Biochemist: The target is a HAD superfamily hydrolase, and its surface mixes exposed hydrocarbon with acidic and basic side chains. How does a 94-residue minibinder cover the greasy parts without stranding charges away from water?

Target sequence: MISSILFDVDDTLYDQQQPFRQAIMTYFPEVQGQHMTPLYLRFRVHSDEQFGKVLANEWSLDHFRHYRLSSALTDLGYASVSLPQSQRFQHLYEQQLDAITLHPAIKDTLDHLATLPIKLGIITNGPTAHQQKKLDQLQLTNWIDPAHMMISQATGYQKPELEIFQLAACSFDLHPETTLYIGDNFDNDVFGAKRAGWQAIWLNHRKRTAPQGLTSLPDRTIDCFEDLPAAITDLLSMPEMQYA

Starting binder: MTDDEREDRRVLASLLARGREVVAQGGSVSEDMDLLSDFRDKANNGLWFAKLLGDPDDPEVRRRMRDYQRKPDASDVVMDYLTEHGSSSSDDDD

The two are predicted to dock like this:
């Protein structure tokens, strides 16, 4: 029987696309609804591919921001944007990132789990102050004891390293065989938790492909936030592992 | 000083200058912190796979491990600077 459930934060407790969607809807209302997710994915691909050039001093930050937005839009057949347009978009996008809220299905899930004798916790990769600000903004202490929140920089380890899961198990008094980890990142969350002997739900709302040969590694895979309550309920209802 | 050490010094100076420019613009650094953290995570995952799957005596594995380690160090420099000197929209003056 599951005794503990731990969560990732970014793109697991809130939708990282939502701040982007708000800024696009404000400044590029011509973007069709069915294009919003593809646009965000292209924006993230351009960001990931080119951000190293900013660190290498090959591109200015303004050029990078202009390039990724303009390229994402043109990839989907929309007009390119001017630098001032990208700067206005960036400003609102940043404001929306500072104003994140729990995904409604996640809030419903946490409300339900709070009625059960289940320990809740957090493991999140990132800088301590920056991730703490997100924990505060999401008001997670309404559901989760602050003593059960772990930010990788504060520990010297990070997901998917075995050590951070072991540290959480020791620090939060978890039993690996009855601990469920929920996250969106296959490598960090699913592979990391399974390697530590935990159970894992892969919240794959980004529709990524599992690594070859590892499609069955997660105990459950779901492709939208709204399916999380049912996936958890199914695992809570399953017989002990001795039947596997 | 080796060519690698000279390049590391040049990269560090460039990164600190970049951090200063971000802070000087006065906007929120939250997205920059996400990008830097994601960049660091990608580099660390590459390092983790190199350690897990690679032959530690293979020169190519060692080269890849150095390259991945350099990337996390660069991201950490800028993230530390932005943490100390940057702001968020909640810090904006009224």
């Amino acid at each position: 029987m599951i005794s503990s459930i731990l969560f990732d934060v970014d793109d697991t407790l809130y939708d990282q696309q939502q701040p982007f969607r708000q800024a696009i809807m404000t400044y590029f209302p011509e973007v069709q609804g069915q294009h919003m997710t593809p646009l965000y994915l292209r924006f993230r691909v351009h960001s990931d591919e080119q951000f190293g050039k900013v660190l290498a001093n090959e591109w200015s930050l303004d050029h990078f921001r202009h390039y990724r937005l303009s390229s994402a839009l043109t990839d989907l057949g929309y007009a390119s944007v001017s630098l001032p347009q990208s700067q206005r978009f960036q400003h609102l996008y940043e404001q929306q990132l500072d104003a994140i809220t729990l995904h409604p299905a996640i809030k419903d899930t946490l409300d339900h789990l709070a009625t059960l004798p289940i320990k809740l916790g957090i493991i999140t990769n990132g800088p301590t102050a920056h991730q703490q600000k997100k924990l505060d903004q999401l008001q997670l202490t309404n559901w989760i004891d602050p003593a059960h929140m772990m930010i990788s920089q504060a520990t010297g380890y990070q997901k998917p390293e075995l050590e951070i899961f072991q540290l959480a198990a020791c620090s939060f008094d978890l039993h690996p065989e009855t601990t469920l980890y929920i996250g969106d990142n296959f490598d960090n969350d699913v592979f990391g938790a399974k390697r530590a002997g935990w159970q894992a739900i892969w919240l794959n709302h980004r529709k990524r492909t599992a690594p070859q040969g590892l499609t069955s590694l997660p105990d459950r895979t779901i492709d939208c936030f709204e399916d999380l309550p049912a996936a958890i309920t199914d695992l809570l209802s399953m017989p002990e592992m001795q039947y596997a | 000083m080796t060519d690698d050490e000279r390049e590391d010094r040049r990269v560090l100076a460039s990164l600190l200058a970049r951090g200063r420019e971000v802070v000087a613009q006065g906007g929120s650094v939250s997205e920059d912190m996400d990008l830097l953290s994601d960049f660091r995570d990608k580099a660390n995952n590459g390092l983790w796979f190199a350690k897990l799957l690679g032959d530690p005596d293979d020169p190519e594995v060692r080269r890849r491990m150095r390259d991945y380690q350099r990337k996390p160090d660069a991201s950490d420099v800028v993230m530390d600077y932005l943490t100390e000197h940057g702001s968020s929209s909640s810090d904006d003056d009224d």

Structural biologist: We can compare each variant with the parent, meaning the best design so far. All structures and effects on binding here are computed, not measured. Substitutions are always in the binder.

Biochemist: Verdict on Asp38Trp?

Structural biologist: Strongly detrimental, by prediction. Asp38, on binder helix 2, forms a salt bridge with target Arg44. The tryptophan variant cannot be placed reliably on the target, plausibly because a bulky neutral ring replaces the carboxylate that paired with the arginine. The parent stays.

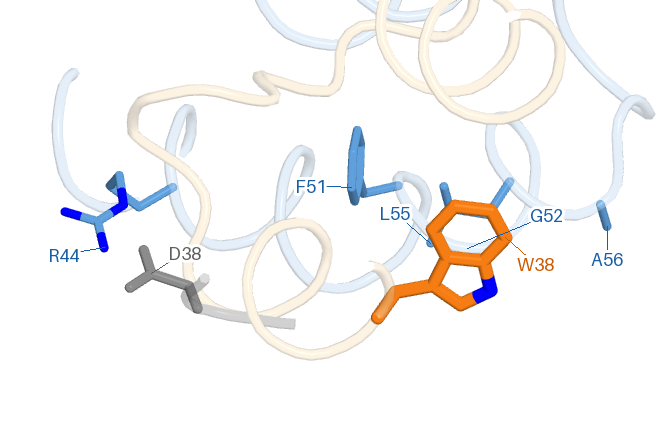
Asp38Trp laid onto the parent's pose near target Arg44, Phe51 and Leu55, with the old side chain gray, the new one orange and target residues blue. Throughout, dashed lines are the polar contacts of just the one model drawn; the text goes by what most predictions agree on, which may be fewer bonds.

Biochemist: Does Ser28Asn + Ser88Asn improve binding, or is it a liability?

Structural biologist: It's a predicted liability. Both positions lie in binder loops. Asn28 keeps the serine's hydrogen bond to target Asp98 and adds packing against target Glu94, while residue 88 only grazes target Asp98 and Lys133 in either form. These contacts don't explain the decline.

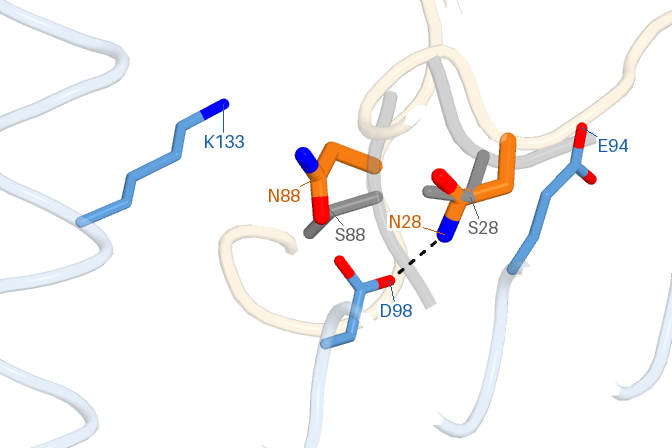
Ser28Asn + Ser88Asn with target Glu94, Asp98 and Lys133.

Biochemist: Where does Met33His stand relative to the parent?

Structural biologist: Far behind in predicted binding. Met33 on helix 2 rests against target Pro127 and His130, and with histidine no trustworthy complex emerges. A flexible, nonpolar thioether probably molds to those rings better than a polar imidazole can.

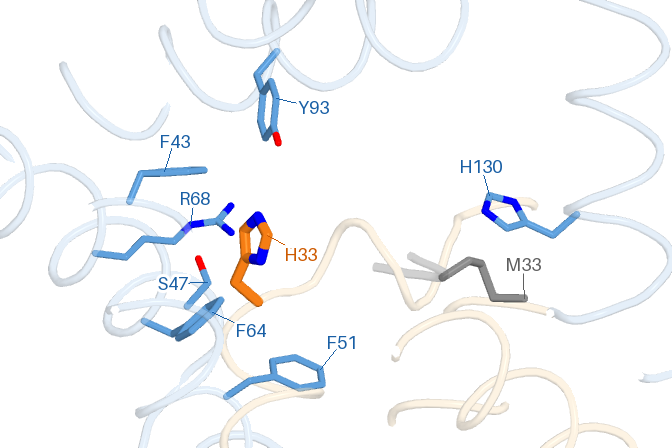
Met33His laid onto the parent's pose, with target Phe51, Phe64, Tyr93 and His130.

Biochemist: Verdict on Asp34Glu?

Structural biologist: Neutral, as computed, so the parent keeps aspartate. At this helix 2 position, either acid forms a salt bridge with target Lys134 and a hydrogen bond to target His130, while lying near the like charge of target Asp10. Glutamate also packs against that histidine, without evident benefit. The site seems to tolerate an extra methylene when the carboxylate is preserved.

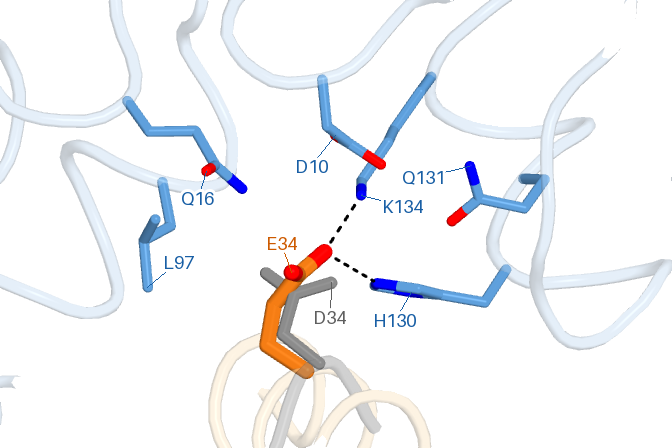
Asp34Glu with target Asp10, His130 and Lys134.

Biochemist: Does Met33Tyr help binding or hurt it?

Structural biologist: It's predicted to hurt badly. Tyrosine still meets target Pro127 and His130, but the binder shifts. New contacts appear, including binder Val29 against target Glu94, while binder Arg18 loses its packing on target Val54, binder Ser28 its hydrogen bond to target Asp98, and binder Met79 its packing on target Pro127. Together with the histidine result, this suggests that rigid rings fit poorly here.

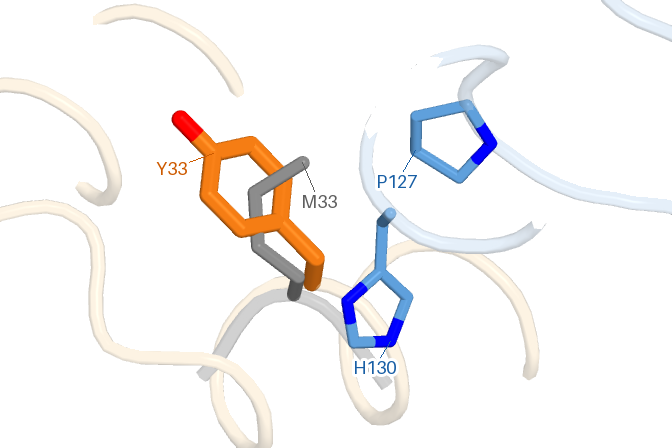
Met33Tyr with target Pro127 and His130.

Biochemist: How does Arg40Met compare with the parent?

Structural biologist: It falls far behind in the predictions. Arg40 on helix 2 hydrogen-bonds to target Gln158, and the variant has no dependable placement. Methionine is also long, but it cannot donate that bond, which may account for some of the loss.

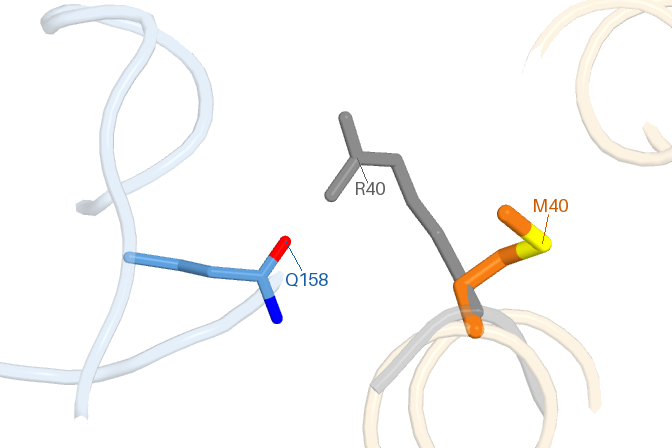
Arg40Met with target Gln158.

Biochemist: Verdict on Ser30His?

Structural biologist: Predicted to be very detrimental. Ser30, early in helix 2, hydrogen-bonds to target Asp98. Histidine trades that for a bond to the backbone of target Leu97 and packing against target Leu97, His130 and Lys134. Binder Phe49 also reaches target Asp187. Added contact apparently doesn't compensate for losing a small hydroxyl matched to a carboxylate.

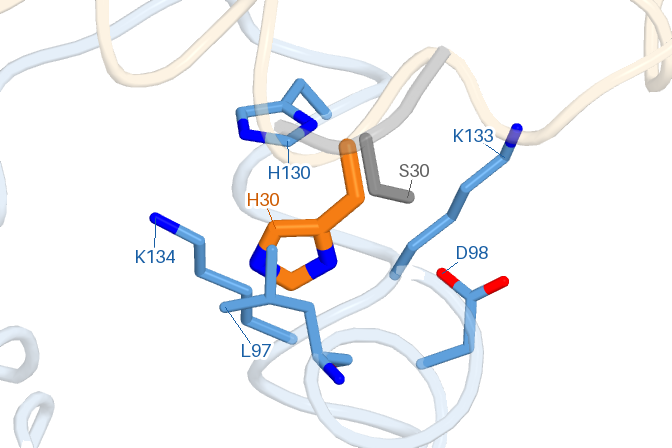
Ser30His with target Leu97, Asp98, His130 and Lys134.

Biochemist: Is Leu15Ile + Glu31Leu an improvement or a liability?

Structural biologist: A severe liability, as modelled, with no convincing bound arrangement. Leu15 on helix 1 leans on target Leu55. Glu31 on helix 2 forms a salt bridge with target Arg68, hydrogen-bonds to target Gln90, and lies against target Tyr93 and Leu97. Leucine cannot supply those polar interactions, a likely cost, though this step doesn't separate the substitutions.

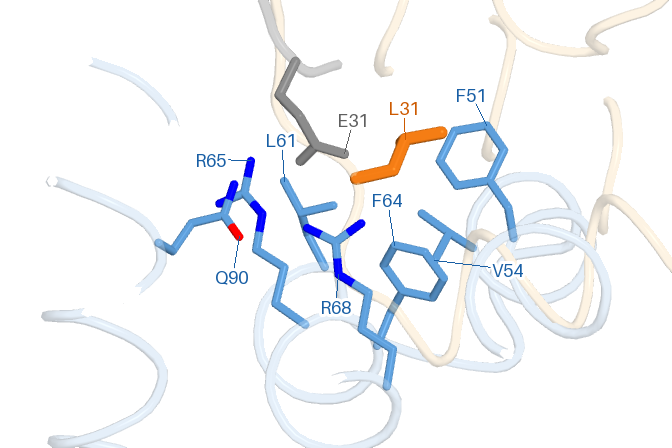
Glu31Leu laid onto the parent's pose, with target Phe64, Arg65, Arg68 and Gln90.

Biochemist: Where does Arg18Asn stand against the parent?

Structural biologist: Behind it in expected binding. From helix 1, Arg18 lies against target Val54 and hydrogen-bonds to target Asn57 and the backbone of target Trp59. Asparagine hardly reaches any of them, so it is probably too short. Elsewhere, binder Phe49 meets target Asp187 and binder Asp32 escapes the like charge of target Glu94, but that doesn't rescue the variant.

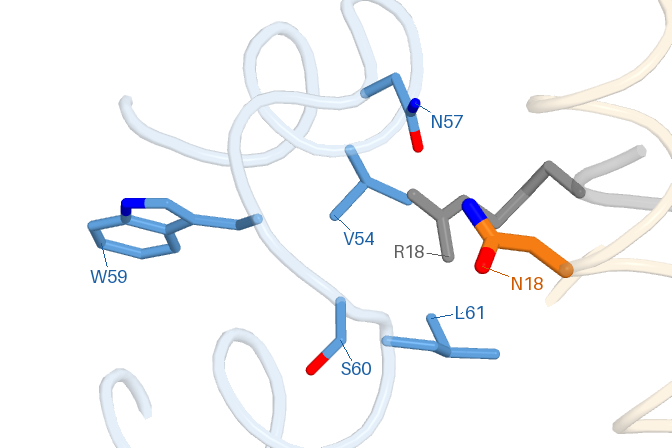
Arg18Asn with target Val54, Asn57 and Trp59.

Biochemist: Verdict on Ser30Asn + Ser88Lys?

Structural biologist: Highly detrimental in the predictions, which yield no reliable complex. In the parent, Ser30 hydrogen-bonds to target Asp98, while Ser88 only skims target Asp98 and Lys133. As with histidine, a larger residue at position 30 may disturb a close fit. Lysine also brings a positive charge near that target lysine, so neither substitution can be blamed alone.

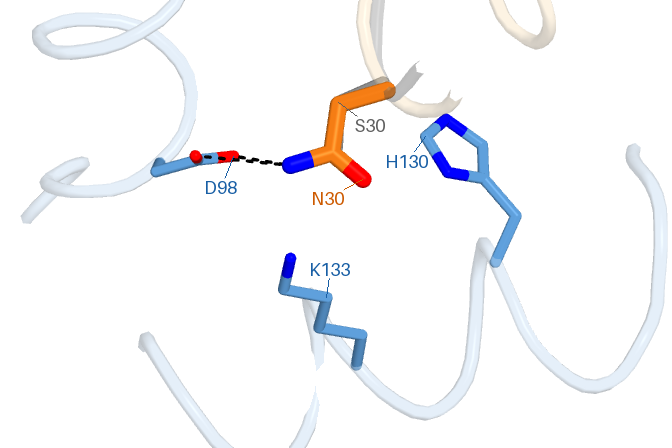
Ser30Asn with target Asp98, His130 and Lys133.

Biochemist: Does Val22Phe improve binding, or is it a liability?

Structural biologist: A liability, by prediction. Val22 on helix 1 only brushes target Leu61, whereas phenylalanine settles against target Phe51, Val54 and Leu61, and binder Gln25 engages that leucine too. However, the hydrogen bonds from binder Arg18 to target Asn57 and from binder Ser28 to target Asp98 disappear. Accommodating the ring may cost more than its packing returns.

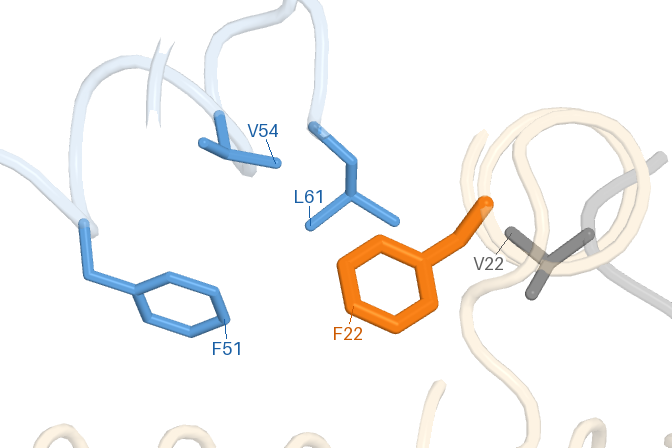
Val22Phe, with the parent laid onto the variant's pose, beside target Phe51, Val54 and Leu61.

Biochemist: Where does Leu35Asp + Asn44Tyr stand relative to the parent?

Structural biologist: Far behind in computed binding, and without a credible placement. Both positions are on helix 2. Leu35 nestles against target Phe51 and Phe64, and Asn44 rests on target Gln158. Pushing a carboxylate against two phenyl rings would strip away its water without offering a countercharge. That is a plausible cause, although the bulk of the tyrosine could contribute too.

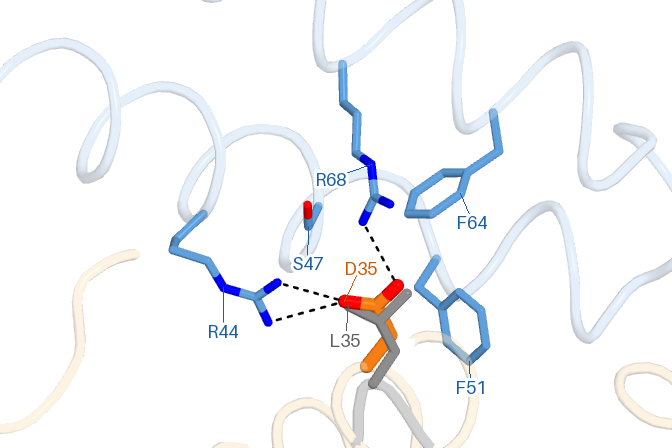
Leu35Asp with target Phe51, Phe64 and Arg68.

Biochemist: Verdict on Leu15Met?

Structural biologist: Beneficial, by prediction, and this variant becomes the parent. Methionine keeps the leucine's contact with target Leu55, and neighboring binder Ser14 gains a hydrogen bond to the backbone of that same target residue. An unbranched, flexible side chain may let helix 1 settle into a better position while still covering the hydrocarbon.

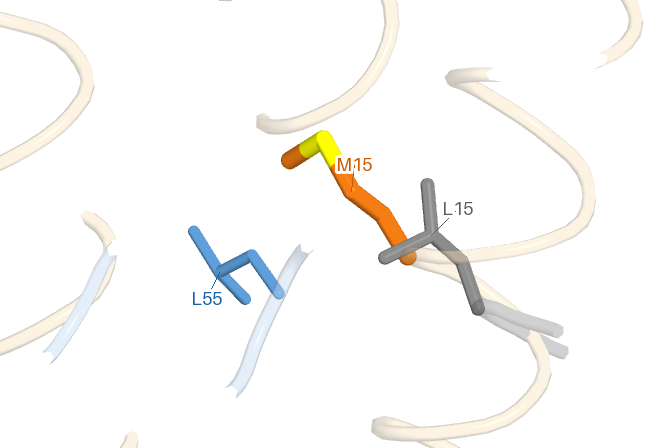
Leu15Met with target Leu55.

Biochemist: With Met15 in place, does Asp80Leu help binding or hurt it?

Structural biologist: It's expected to hurt. Asp80 on helix 3 makes only glancing contact with target Gln153, and leucine finds no lasting partner on the target. The bond from binder Ser14 to the backbone of target Leu55 is also lost. The local contacts don't explain this, so the effect may be indirect. The parent keeps Asp80.

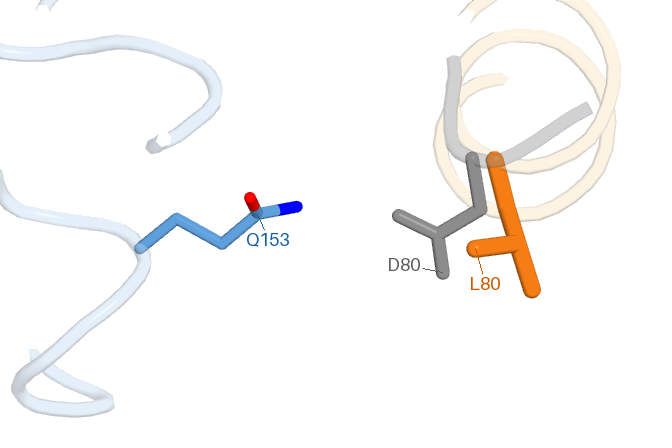
Asp80Leu with target Gln153.

Biochemist: How does Glu31Pro + Leu35Phe compare with the parent?

Structural biologist: It trails by a wide margin in predicted binding, and its position on the target is uncertain. Proline removes the carboxylate that engages target Arg68 and Gln90, and it lacks the backbone NH that a helix normally uses. Any relief of repulsion from target Glu94 is apparently not enough. Phenylalanine keeps position 35 nonpolar, but may crowd target Phe51 and Phe64, where leucine fits. Either substitution, or both, could be responsible.

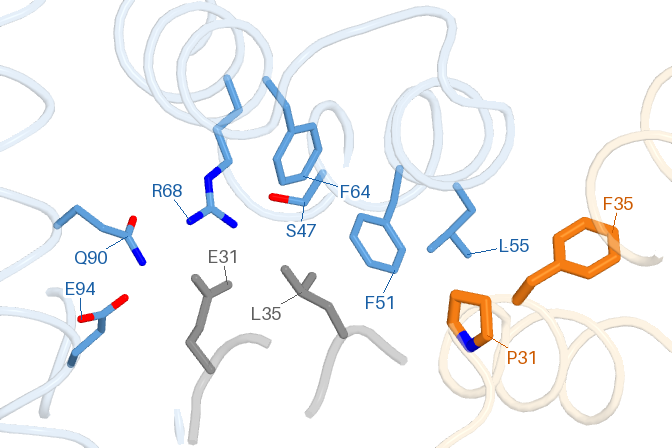
Glu31Pro + Leu35Phe laid onto the parent's pose, with target Phe51, Phe64, Arg68 and Gln90.

Biochemist: Verdict on Phe39Pro + Asn45Met?

Structural biologist: Severely detrimental, as modelled, leaving no complex to trust. Phe39 covers target Phe51 and Leu55, and Asn45 hydrogen-bonds to target Asn188. Proline takes away the aromatic ring and may kink the middle of helix 2, while methionine gives up the amide that makes the hydrogen bond. Their separate costs can't be read from this step.

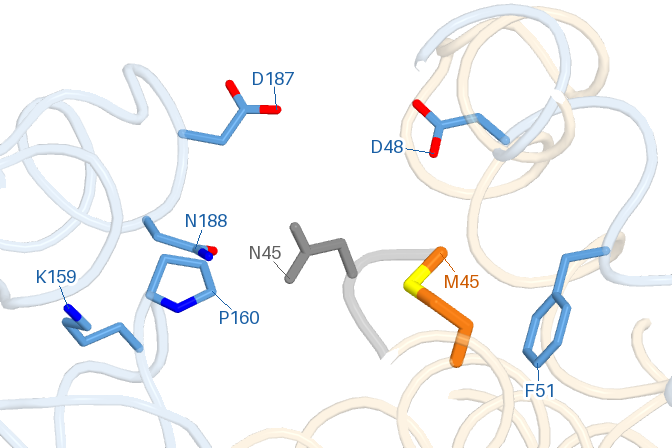
Asn45Met laid onto the parent's pose, with target Pro160, Asp187 and Asn188.

Biochemist: Does Arg18Tyr + Trp48Phe improve binding, or is it a liability?

Structural biologist: It greatly improves predicted binding, and both substitutions are carried forward. Tyr18 gives up the arginine's hydrogen bonds to target Asn57 and the backbones of target Val54 and Trp59. In exchange, it extends the packing from target Val54 alone to Phe51, Leu55 and Leu61 as well. On helix 2, the parent's Trp48 rests only on target Pro160, whereas Phe48 also meets target Glu161 and Phe191.

Nearby on helix 1, binder Glu21 now lies against target Ser60 and Leu61 and bonds to the latter's backbone, while binder Leu36 loses contact with target Leu55. Better coverage of two nonpolar patches probably explains the gain, but neither substitution appears alone, so the credit belongs to the pair.

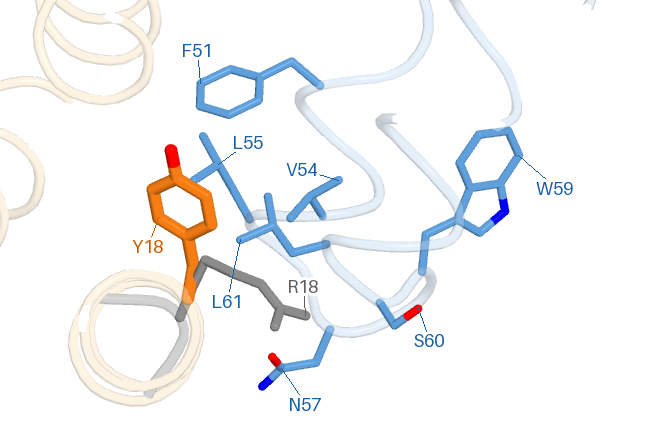
Arg18Tyr with target Phe51, Val54, Leu55 and Leu61.

Biochemist: Which design comes out best overall?

Structural biologist: The one carrying Leu15Met + Arg18Tyr + Trp48Phe. It is predicted to bind far better than the starting design, and its interface is modelled with confidence.

Final binder: MTDDEREDRRVLASMLAYGREVVAQGGSVSEDMDLLSDFRDKANNGLFFAKLLGDPDDPEVRRRMRDYQRKPDASDVVMDYLTEHGSSSSDDDD

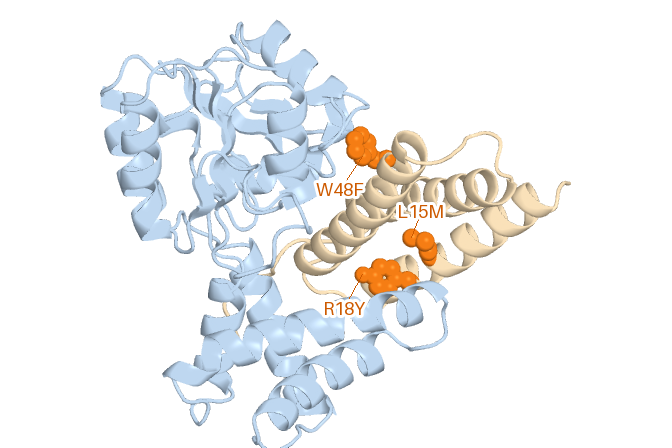
The final complex, with the target pale blue, the binder pale orange, and the side chains from Leu15Met + Arg18Tyr + Trp48Phe as orange spheres.

Biochemist: So what does this target want from a binder?

Structural biologist: The predictions favor well-fitted nonpolar cover for target Phe51, Val54, Leu55, Leu61 and Phe64, supplied by binder Met15 and Tyr18 on helix 1 and Leu35, Leu36 and Phe39 on helix 2. They also favor a flexible methionine at binder position 33 against target Pro127 and His130. Further along helix 2, binder Phe48, judged only alongside Tyr18, joins Phe49 and Leu52 around target Phe191.

The polar sites appear to need matched partners. That means an acid at binder position 31 for target Arg68, either aspartate or glutamate at 34 for target Lys134, a small hydroxyl at 30 for target Asp98, and a hydrogen-bond donor at 40 for target Gln158. Aspartate is strongly preferred to tryptophan at binder position 38, although in the final model it sits near the like charge of target Asp48 and no longer pairs with target Arg44.

The predictions argue against rings at binder positions 22, 30 and 33, and against a short side chain at 18. Prolines in helix 2 and a charge at 35 also look unfavorable, though that evidence comes from paired substitutions. Extra contact alone is a poor guide, since several variants gain packing, disturb existing hydrogen bonds, and are predicted to bind less well.